Interviewer: The target is a DUF3284 domain-containing protein from Lactovum miscens: MKFKKTINAPQQYIFDKVIESVLFDIERSINRKLNAKVLQGFEYQKVISGRDASTIKIDEVTIPSVYAFSTETPTGYYTTRWEFKNVSEAQTEIFINESMKAKSLMQVTNNFIMRAFMQQAKKRSMQAMLDKMVESYKKGGA

The starting design is a 92-residue minibinder: NDDDDVENARKLAESTNEVFQDVVEFIDESDDIEEAFEVVEEGLDEIRLLFVALGFGGEENKLEEDGFVQTVAFLYHIIIFLKKEEVRRRRR

The predicted pose of the binder on its target:
Amino acid sequence: MKFKKTINAPQQYIFDKVIESVLFDIERSINRKLNAKVLQGFEYQKVISGRDASTIKIDEVTIPSVYAFSTETPTGYYTTRWEFKNVSEAQTEIFINESMKAKSLMQVTNNFIMRAFMQQAKKRSMQAMLDKMVESYKKGGA
Amino acid sequence: NDDDDVENARKLAESTNEVFQDVVEFIDESDDIEEAFEVVEEGLDEIRLLFVALGFGGEENKLEEDGFVQTVAFLYHIIIFLKKEEVRRRRR
């Protein structure tokens, strides 16, 4: 799944806000204050729904252009990779690539209609979140 | 059966999107970062319950359900950006 958005903000600002969120999430999850310099390769467990812990791994932090993380669940591995690129001093293009790998073939439903609806739901949810990011800065930058 | 499965899968997809839209709207409006994190967690819990309620609680659907863990993790990693930081900047 691939996404592309333009935000009317400098690349460093957007990248720093994403990293700030990541550092805050780590501190909230395991009571450890990190900084961007030691973030790449860091792993932490998070109990997201009160039942199952998921492992989050910070795969890549290339300041200010790349942020990637992966989540391991009981059923699969999920990866999100951000790329940030200034198109001007005040505008940044964001590319996001999401991928998934099932841990076993037995975990892949053969209900193709259900899978199609769930992929569509995931895509629409990601679009809504990204649109909100764009709208939030537009309001501030008017 | 097959027609019921299609309709329930459509309902699941629509309800899941509504949950995320409500969560994102709450984060935007909230002044409390801890409350925002809690609402995200509640959103995922609601989605897991929807899978069960609409007949998709079986093990064969766990991969699709767990995919929303990644979506929630993504949301956590932009939560500071979504909080009213943009509104505060325009007052400078």

Where do they meet?

Designer: The binder's third helix lies between target helices and strands, among F69, Y78, W82 and M129. Its first helix follows target M114 through K132, and its second meets F24, R28 and S49. These structures and binding effects are plausible, but all are computed, not measured. Each mutant is compared with the baseline, the best design so far.

Interviewer: What impact does T71V have on binding?

Designer: Predicted strength is essentially unaffected. In helix 3, threonine touches target M129; valine, similar in size but nonpolar, also reaches K122 and M126. That brings no clear advantage, so threonine stays.

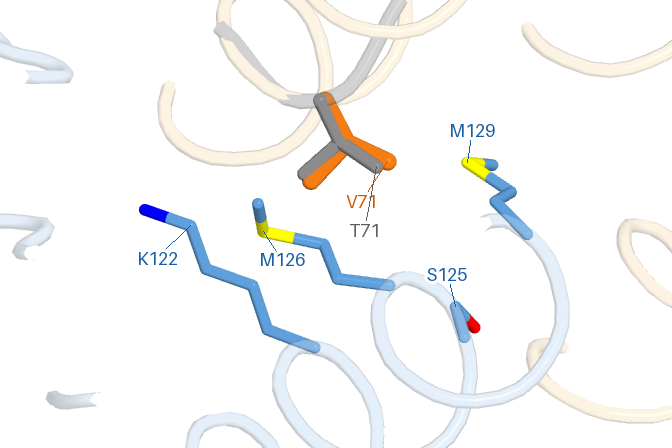
T71V beside target K122, M126 and M129, with the old side chain gray, the new one orange and target residues blue. In every panel, a dashed line is a polar contact in that particular model; the description keeps to bonds found in a majority of the models.

Interviewer: What is the net effect of L44Y, L75I and E86Q?

Designer: Practically none is predicted. Tyrosine in helix 2 keeps leucine's contact with target I48 but loses S49. In helix 3, isoleucine still meets target M129, and position 86 makes no lasting contact either way. The baseline stands.

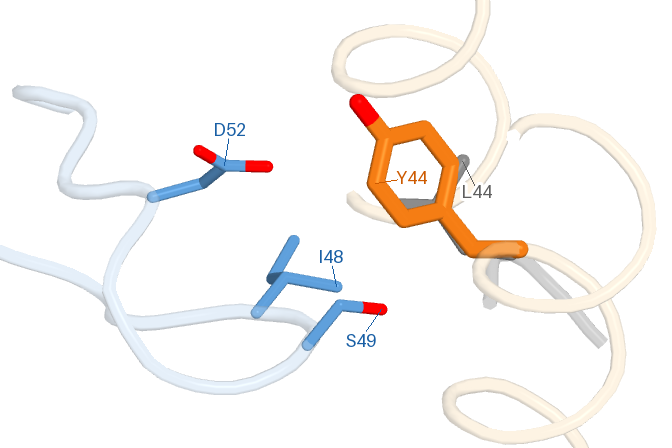
L44Y near target I48, S49 and D52.

Interviewer: A colleague thinks F68N, E86K and R90Y together weaken binding. Is that so?

Designer: Yes, greatly, in the prediction. All are in helix 3. Phenylalanine rests against target M118 and K122, whereas the small, polar asparagine only grazes K122. Positions 86 and 90 have no stable contacts before or after, so losing the ring is the likeliest cause.

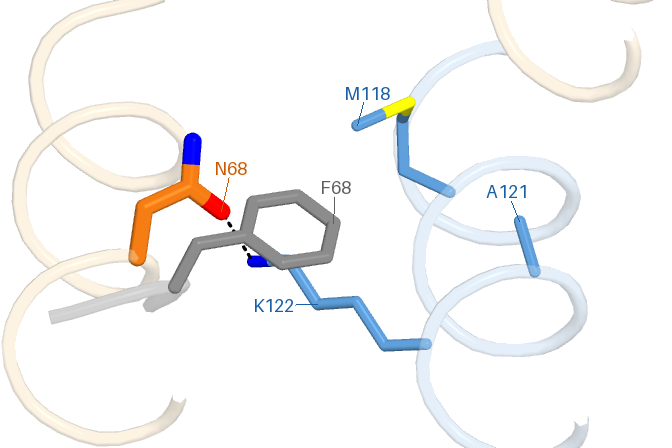
F68N with target M118, A121 and K122.

Interviewer: Summarise the consequence of T16G, D28R and L82V.

Designer: Much reduced predicted binding. In helix 1, arginine gains hydrogen bonds but replaces a salt bridge to target K132 with like charges, while glycine, grazing target S125 as threonine does, may loosen the helix. Valine in helix 3 loses leucine's hold on target K132 and M133. Any could contribute.

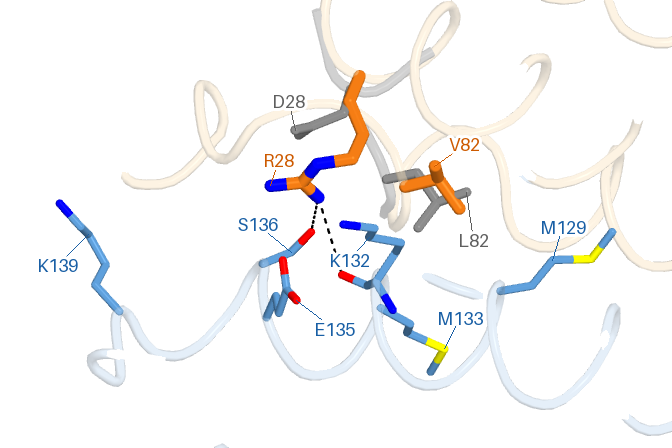
D28R and L82V around target K132, M133 and S136.

Interviewer: How do I80N, L82Q and R90Y affect binding?

Designer: Predicted strength decreases. Along helix 3, asparagine keeps the backbone hydrogen bond to target S21 and swaps E20 for F24. Glutamine hydrogen-bonds to target K132 and S136 but leaves M133, and position 90 remains unengaged. The new polar bonds may not repay the lost hydrophobic contact.

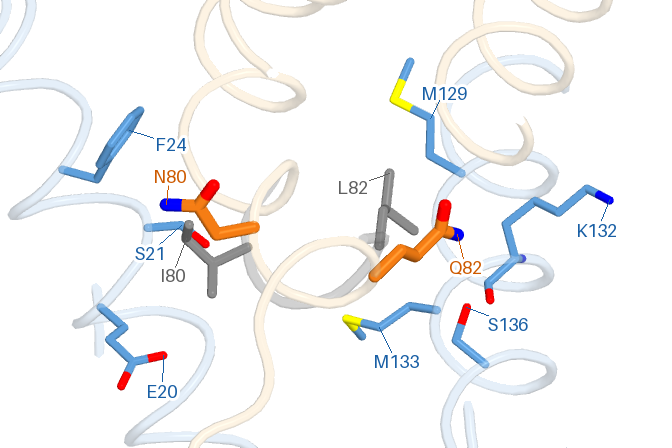
L82Q and I80N with target S21, F24, K132, M133 and S136.

Interviewer: What is the net result of E85D?

Designer: A predicted gain, making this the baseline. Late in helix 3, the shorter acid gives up a salt bridge to target K17 and just brushes Y13. Meanwhile binder E64 forms a salt bridge with target K122. That may help, but the local contacts don't explain the gain.

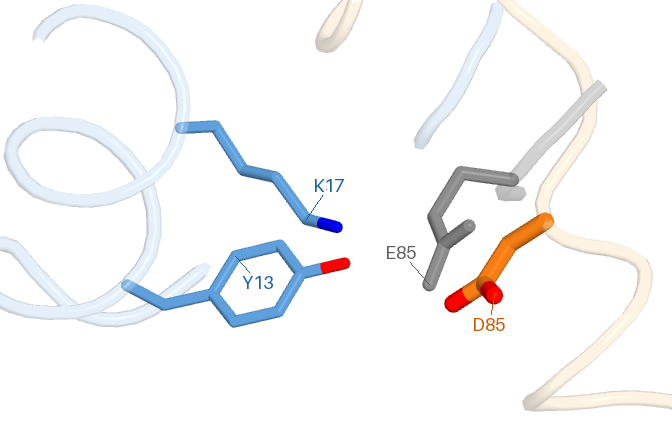
E85D near target Y13 and K17.

Interviewer: Would my colleague be justified in expecting poorer binding from E64I?

Designer: Yes, it is predicted to be weaker. Early in helix 3, isoleucine retains contact with target M114, R115 and M118 and adds T109, but loses the salt bridge and backbone hydrogen bond to K122. Charge probably matters in this pose, so glutamate stays.

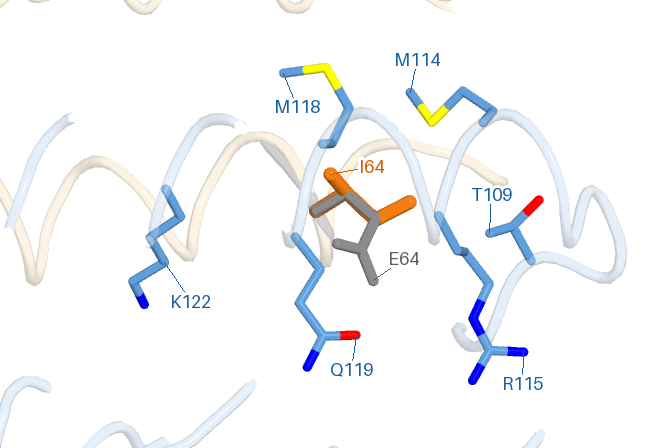
E64I among target T109, M114, R115, M118 and K122.

Interviewer: Sum up the mutant with L12E, A13L and A73I.

Designer: Computed binding is sharply reduced. In helix 1, glutamate abandons leucine's contact with target M118, while L13 adds A121 to F117. In helix 3, I73 reaches beyond target F69 to K46 and I56. Lost hydrophobic cover or crowding at the former alanines could be responsible.

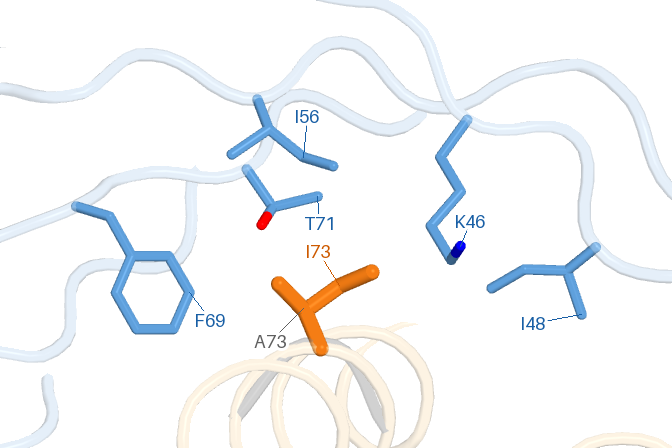
A73I beside target K46, I56 and F69.

Interviewer: What does Y76T do to binding?

Designer: Predicted strength hardly changes. The helix 3 tyrosine lies against target D25 and K46, which threonine scarcely reaches. The ring seems dispensable, though binder E41 may compensate by meeting K46. The baseline keeps tyrosine.

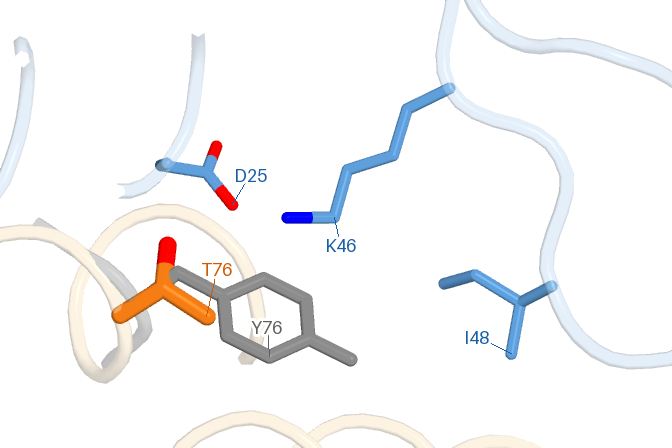
Y76T near target D25, K46 and I48.

Interviewer: Where do L63W, F68D and A73W leave binding overall?

Designer: At a large predicted loss. All lie in helix 3. W63 keeps target T75, M100 and A102 but loses Q107, V108 and the backbone bond to Y78. D68 trades the ring's contact with target M118 and A121 for a K122 salt bridge. W73 extends past target F69 to neighbours including K46 and I48. Ring loss and crowding are again plausible, but can't be separated.

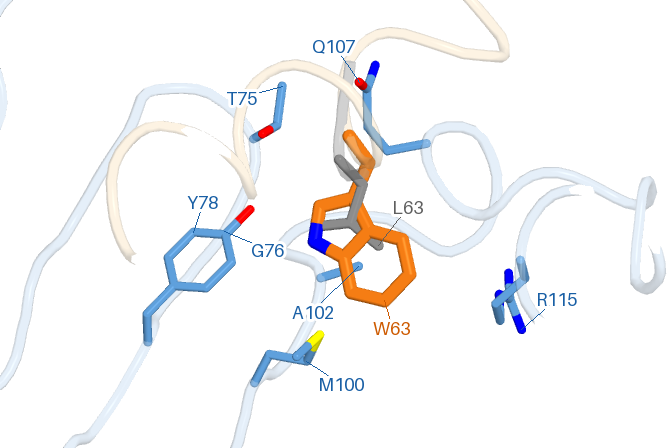
L63W with target T75, Y78, M100, A102 and R115.

Interviewer: My colleague suspects E60L, Y76H and I78H together bind more poorly. Your opinion?

Designer: The prediction agrees, by a wide margin. In helix 3, leucine meets target M114 where glutamate skims a loop, and H76 hydrogen-bonds to K46 but leaves D25. H78 keeps target W82 and exchanges M133 for F69 and M126, hydrophobic surroundings that may suit histidine poorly. The binder also shifts, losing helix 1 contacts.

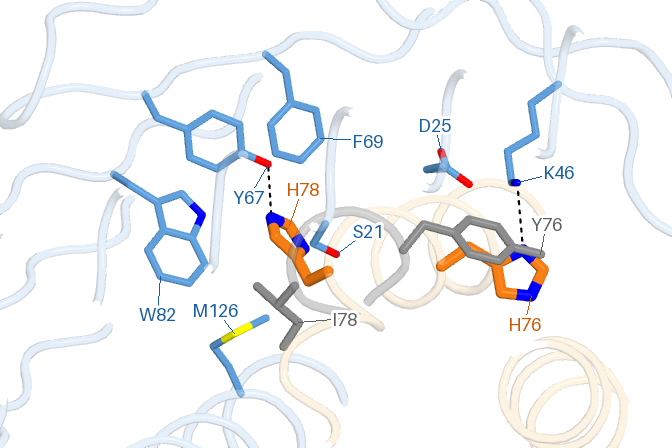
I78H and Y76H with target K46, F69, W82 and M126.

Interviewer: Summarise what follows from N61K, D66T and L82Q.

Designer: Greatly reduced binding is expected. The pose moves, and in helix 3 lysine loses asparagine's contact with target M114. Threonine lacks aspartate's hydrogen bonds to target T73 and T75, sitting by N111 and M114 instead. Glutamine again leaves target M133. Losing these anchors together may explain it.

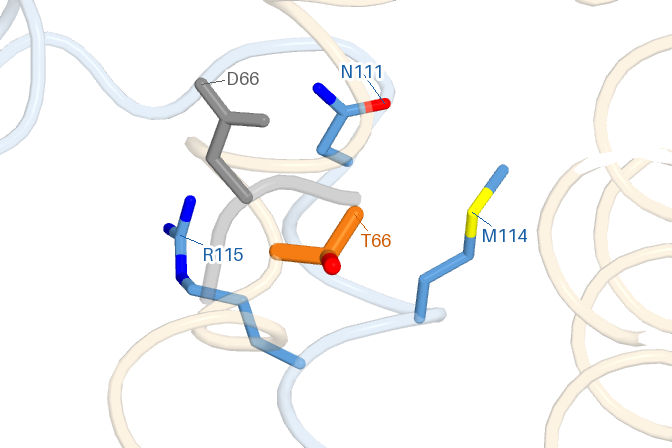
D66T near target N111, M114 and R115, with the old binder laid onto the new pose.

Interviewer: What impact do F20N, Q70M and T71I have?

Designer: Predicted strength increases, and this becomes the baseline. The binder repositions. In helix 3, methionine replaces glutamine's hydrogen bonds with nonpolar contact against target T71 and Y78, while isoleucine settles against T80, K122 and M126, where threonine's contacts are faint. In helix 1, asparagine loosens phenylalanine's contact with target S125. Better hydrophobic fit is plausible, but no single mutation earns the credit.

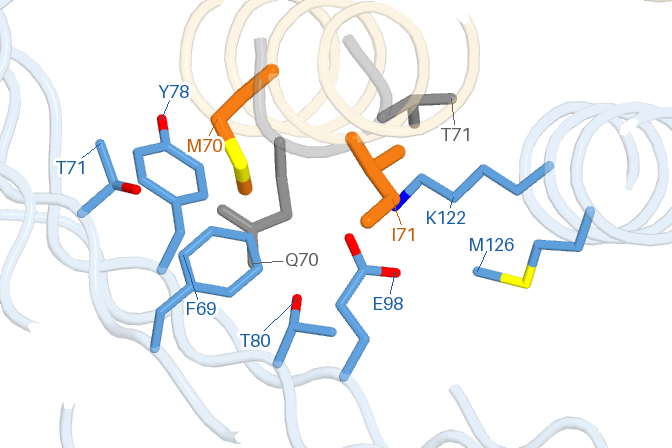
Q70M and T71I among target T71, Y78, T80, K122 and M126.

Interviewer: What is the net effect of L63A?

Designer: A predicted loss. This helix 3 leucine nestles among target Y78, M100 and A102. Alanine keeps the backbone bond to Y78 and touches M100, but loses the rest, including a backbone bond with Q107. It probably underfills the site, so leucine stays.

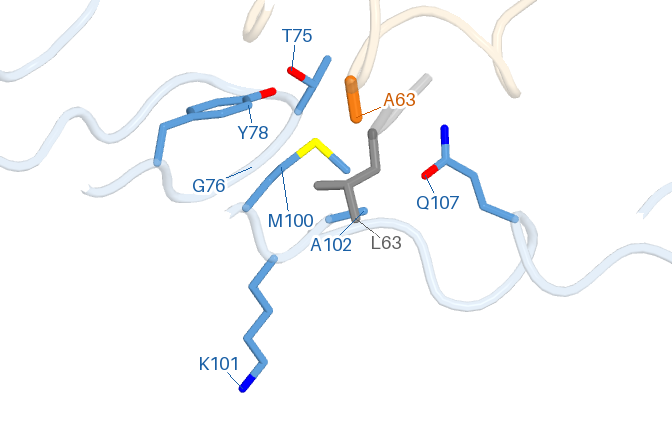
L63A with target Y78, M100, A102 and Q107.

Interviewer: Do D5N, A9G and D66E weaken binding, as my colleague thinks?

Designer: No, predicted binding is comparable. In helix 1, position 5 still grazes target N111, and glycine weakens contact with M114 and F117. In helix 3, the longer acid hydrogen-bonds to target T73 and Y78 instead of T75. The effects may be small or may cancel; none of these mutations is kept.

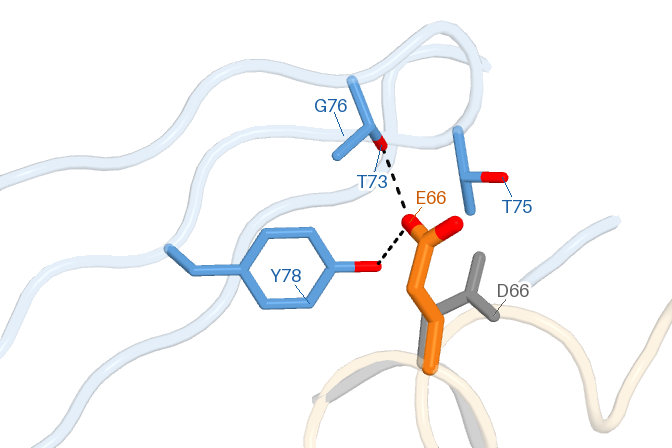
D66E beside target T73, T75 and Y78.

Interviewer: Sum up the consequence of V24I.

Designer: Heavily reduced binding, as modelled. Isoleucine in helix 1 presses on target K132, which valine only brushes, while binder A9, R10 and L12 lose their contacts with target M114, F117 and M118, respectively. The extra bulk may displace the helix, though the contacts don't establish that.

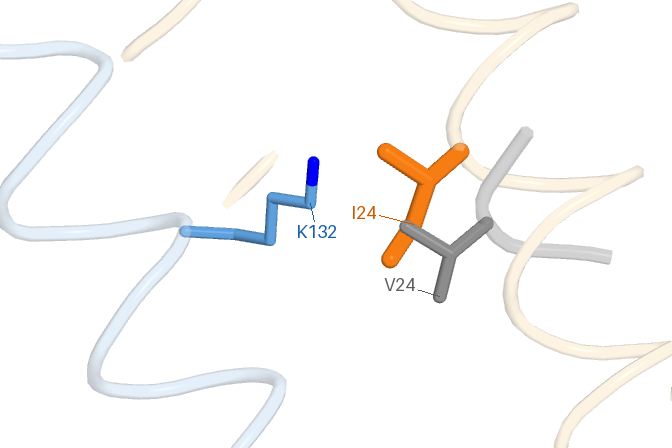
V24I next to target K132.

Interviewer: Which design is best overall?

Designer: The one carrying E85D, F20N, Q70M and T71I, predicted to bind far better than the start, with a confidently modelled interface: NDDDDVENARKLAESTNEVNQDVVEFIDESDDIEEAFEVVEEGLDEIRLLFVALGFGGEENKLEEDGFVMIVAFLYHIIIFLKKDEVRRRRR

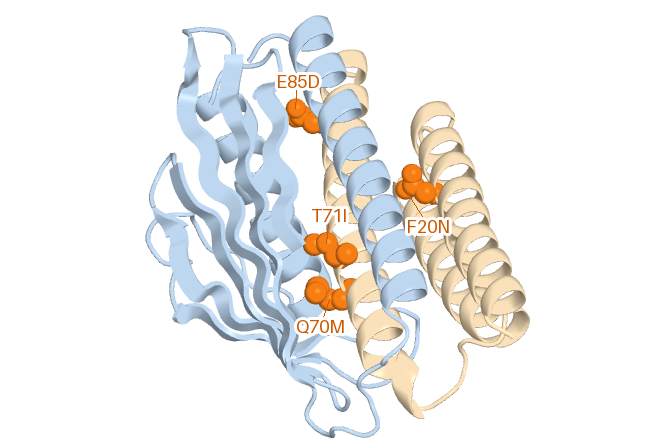
The final complex, with the target pale blue, the binder pale orange and side chains that differ from the start as orange spheres.

Interviewer: So what does this target want?

Designer: The predictions favor a largely hydrophobic third helix. Binder L63 fits against target Y78, M100 and A102, F68 covers M118, and M70 and I71 meet Y78 and M126. Binder F74, L75 and I78 gather around target W82, and L82 reaches M133. Helix 1 adds nonpolar cover over target M114, F117 and M118.

Acids suit the edges: binder D28 pairs with target K132, D66 hydrogen-bonds to T75, and D85 pairs with K17 in the final pose. Glutamate is favored over isoleucine at binder 64, although its K122 salt bridge does not persist.

The clearest things to avoid are alanine at binder 63 and isoleucine at 24. Polar replacements at 12, 68, 78 and 82, arginine at 28 and bulk at 73 also look unfavorable, but appear only alongside other mutations. The predictions favor side chains that fit, and extra contacts alone are no guarantee.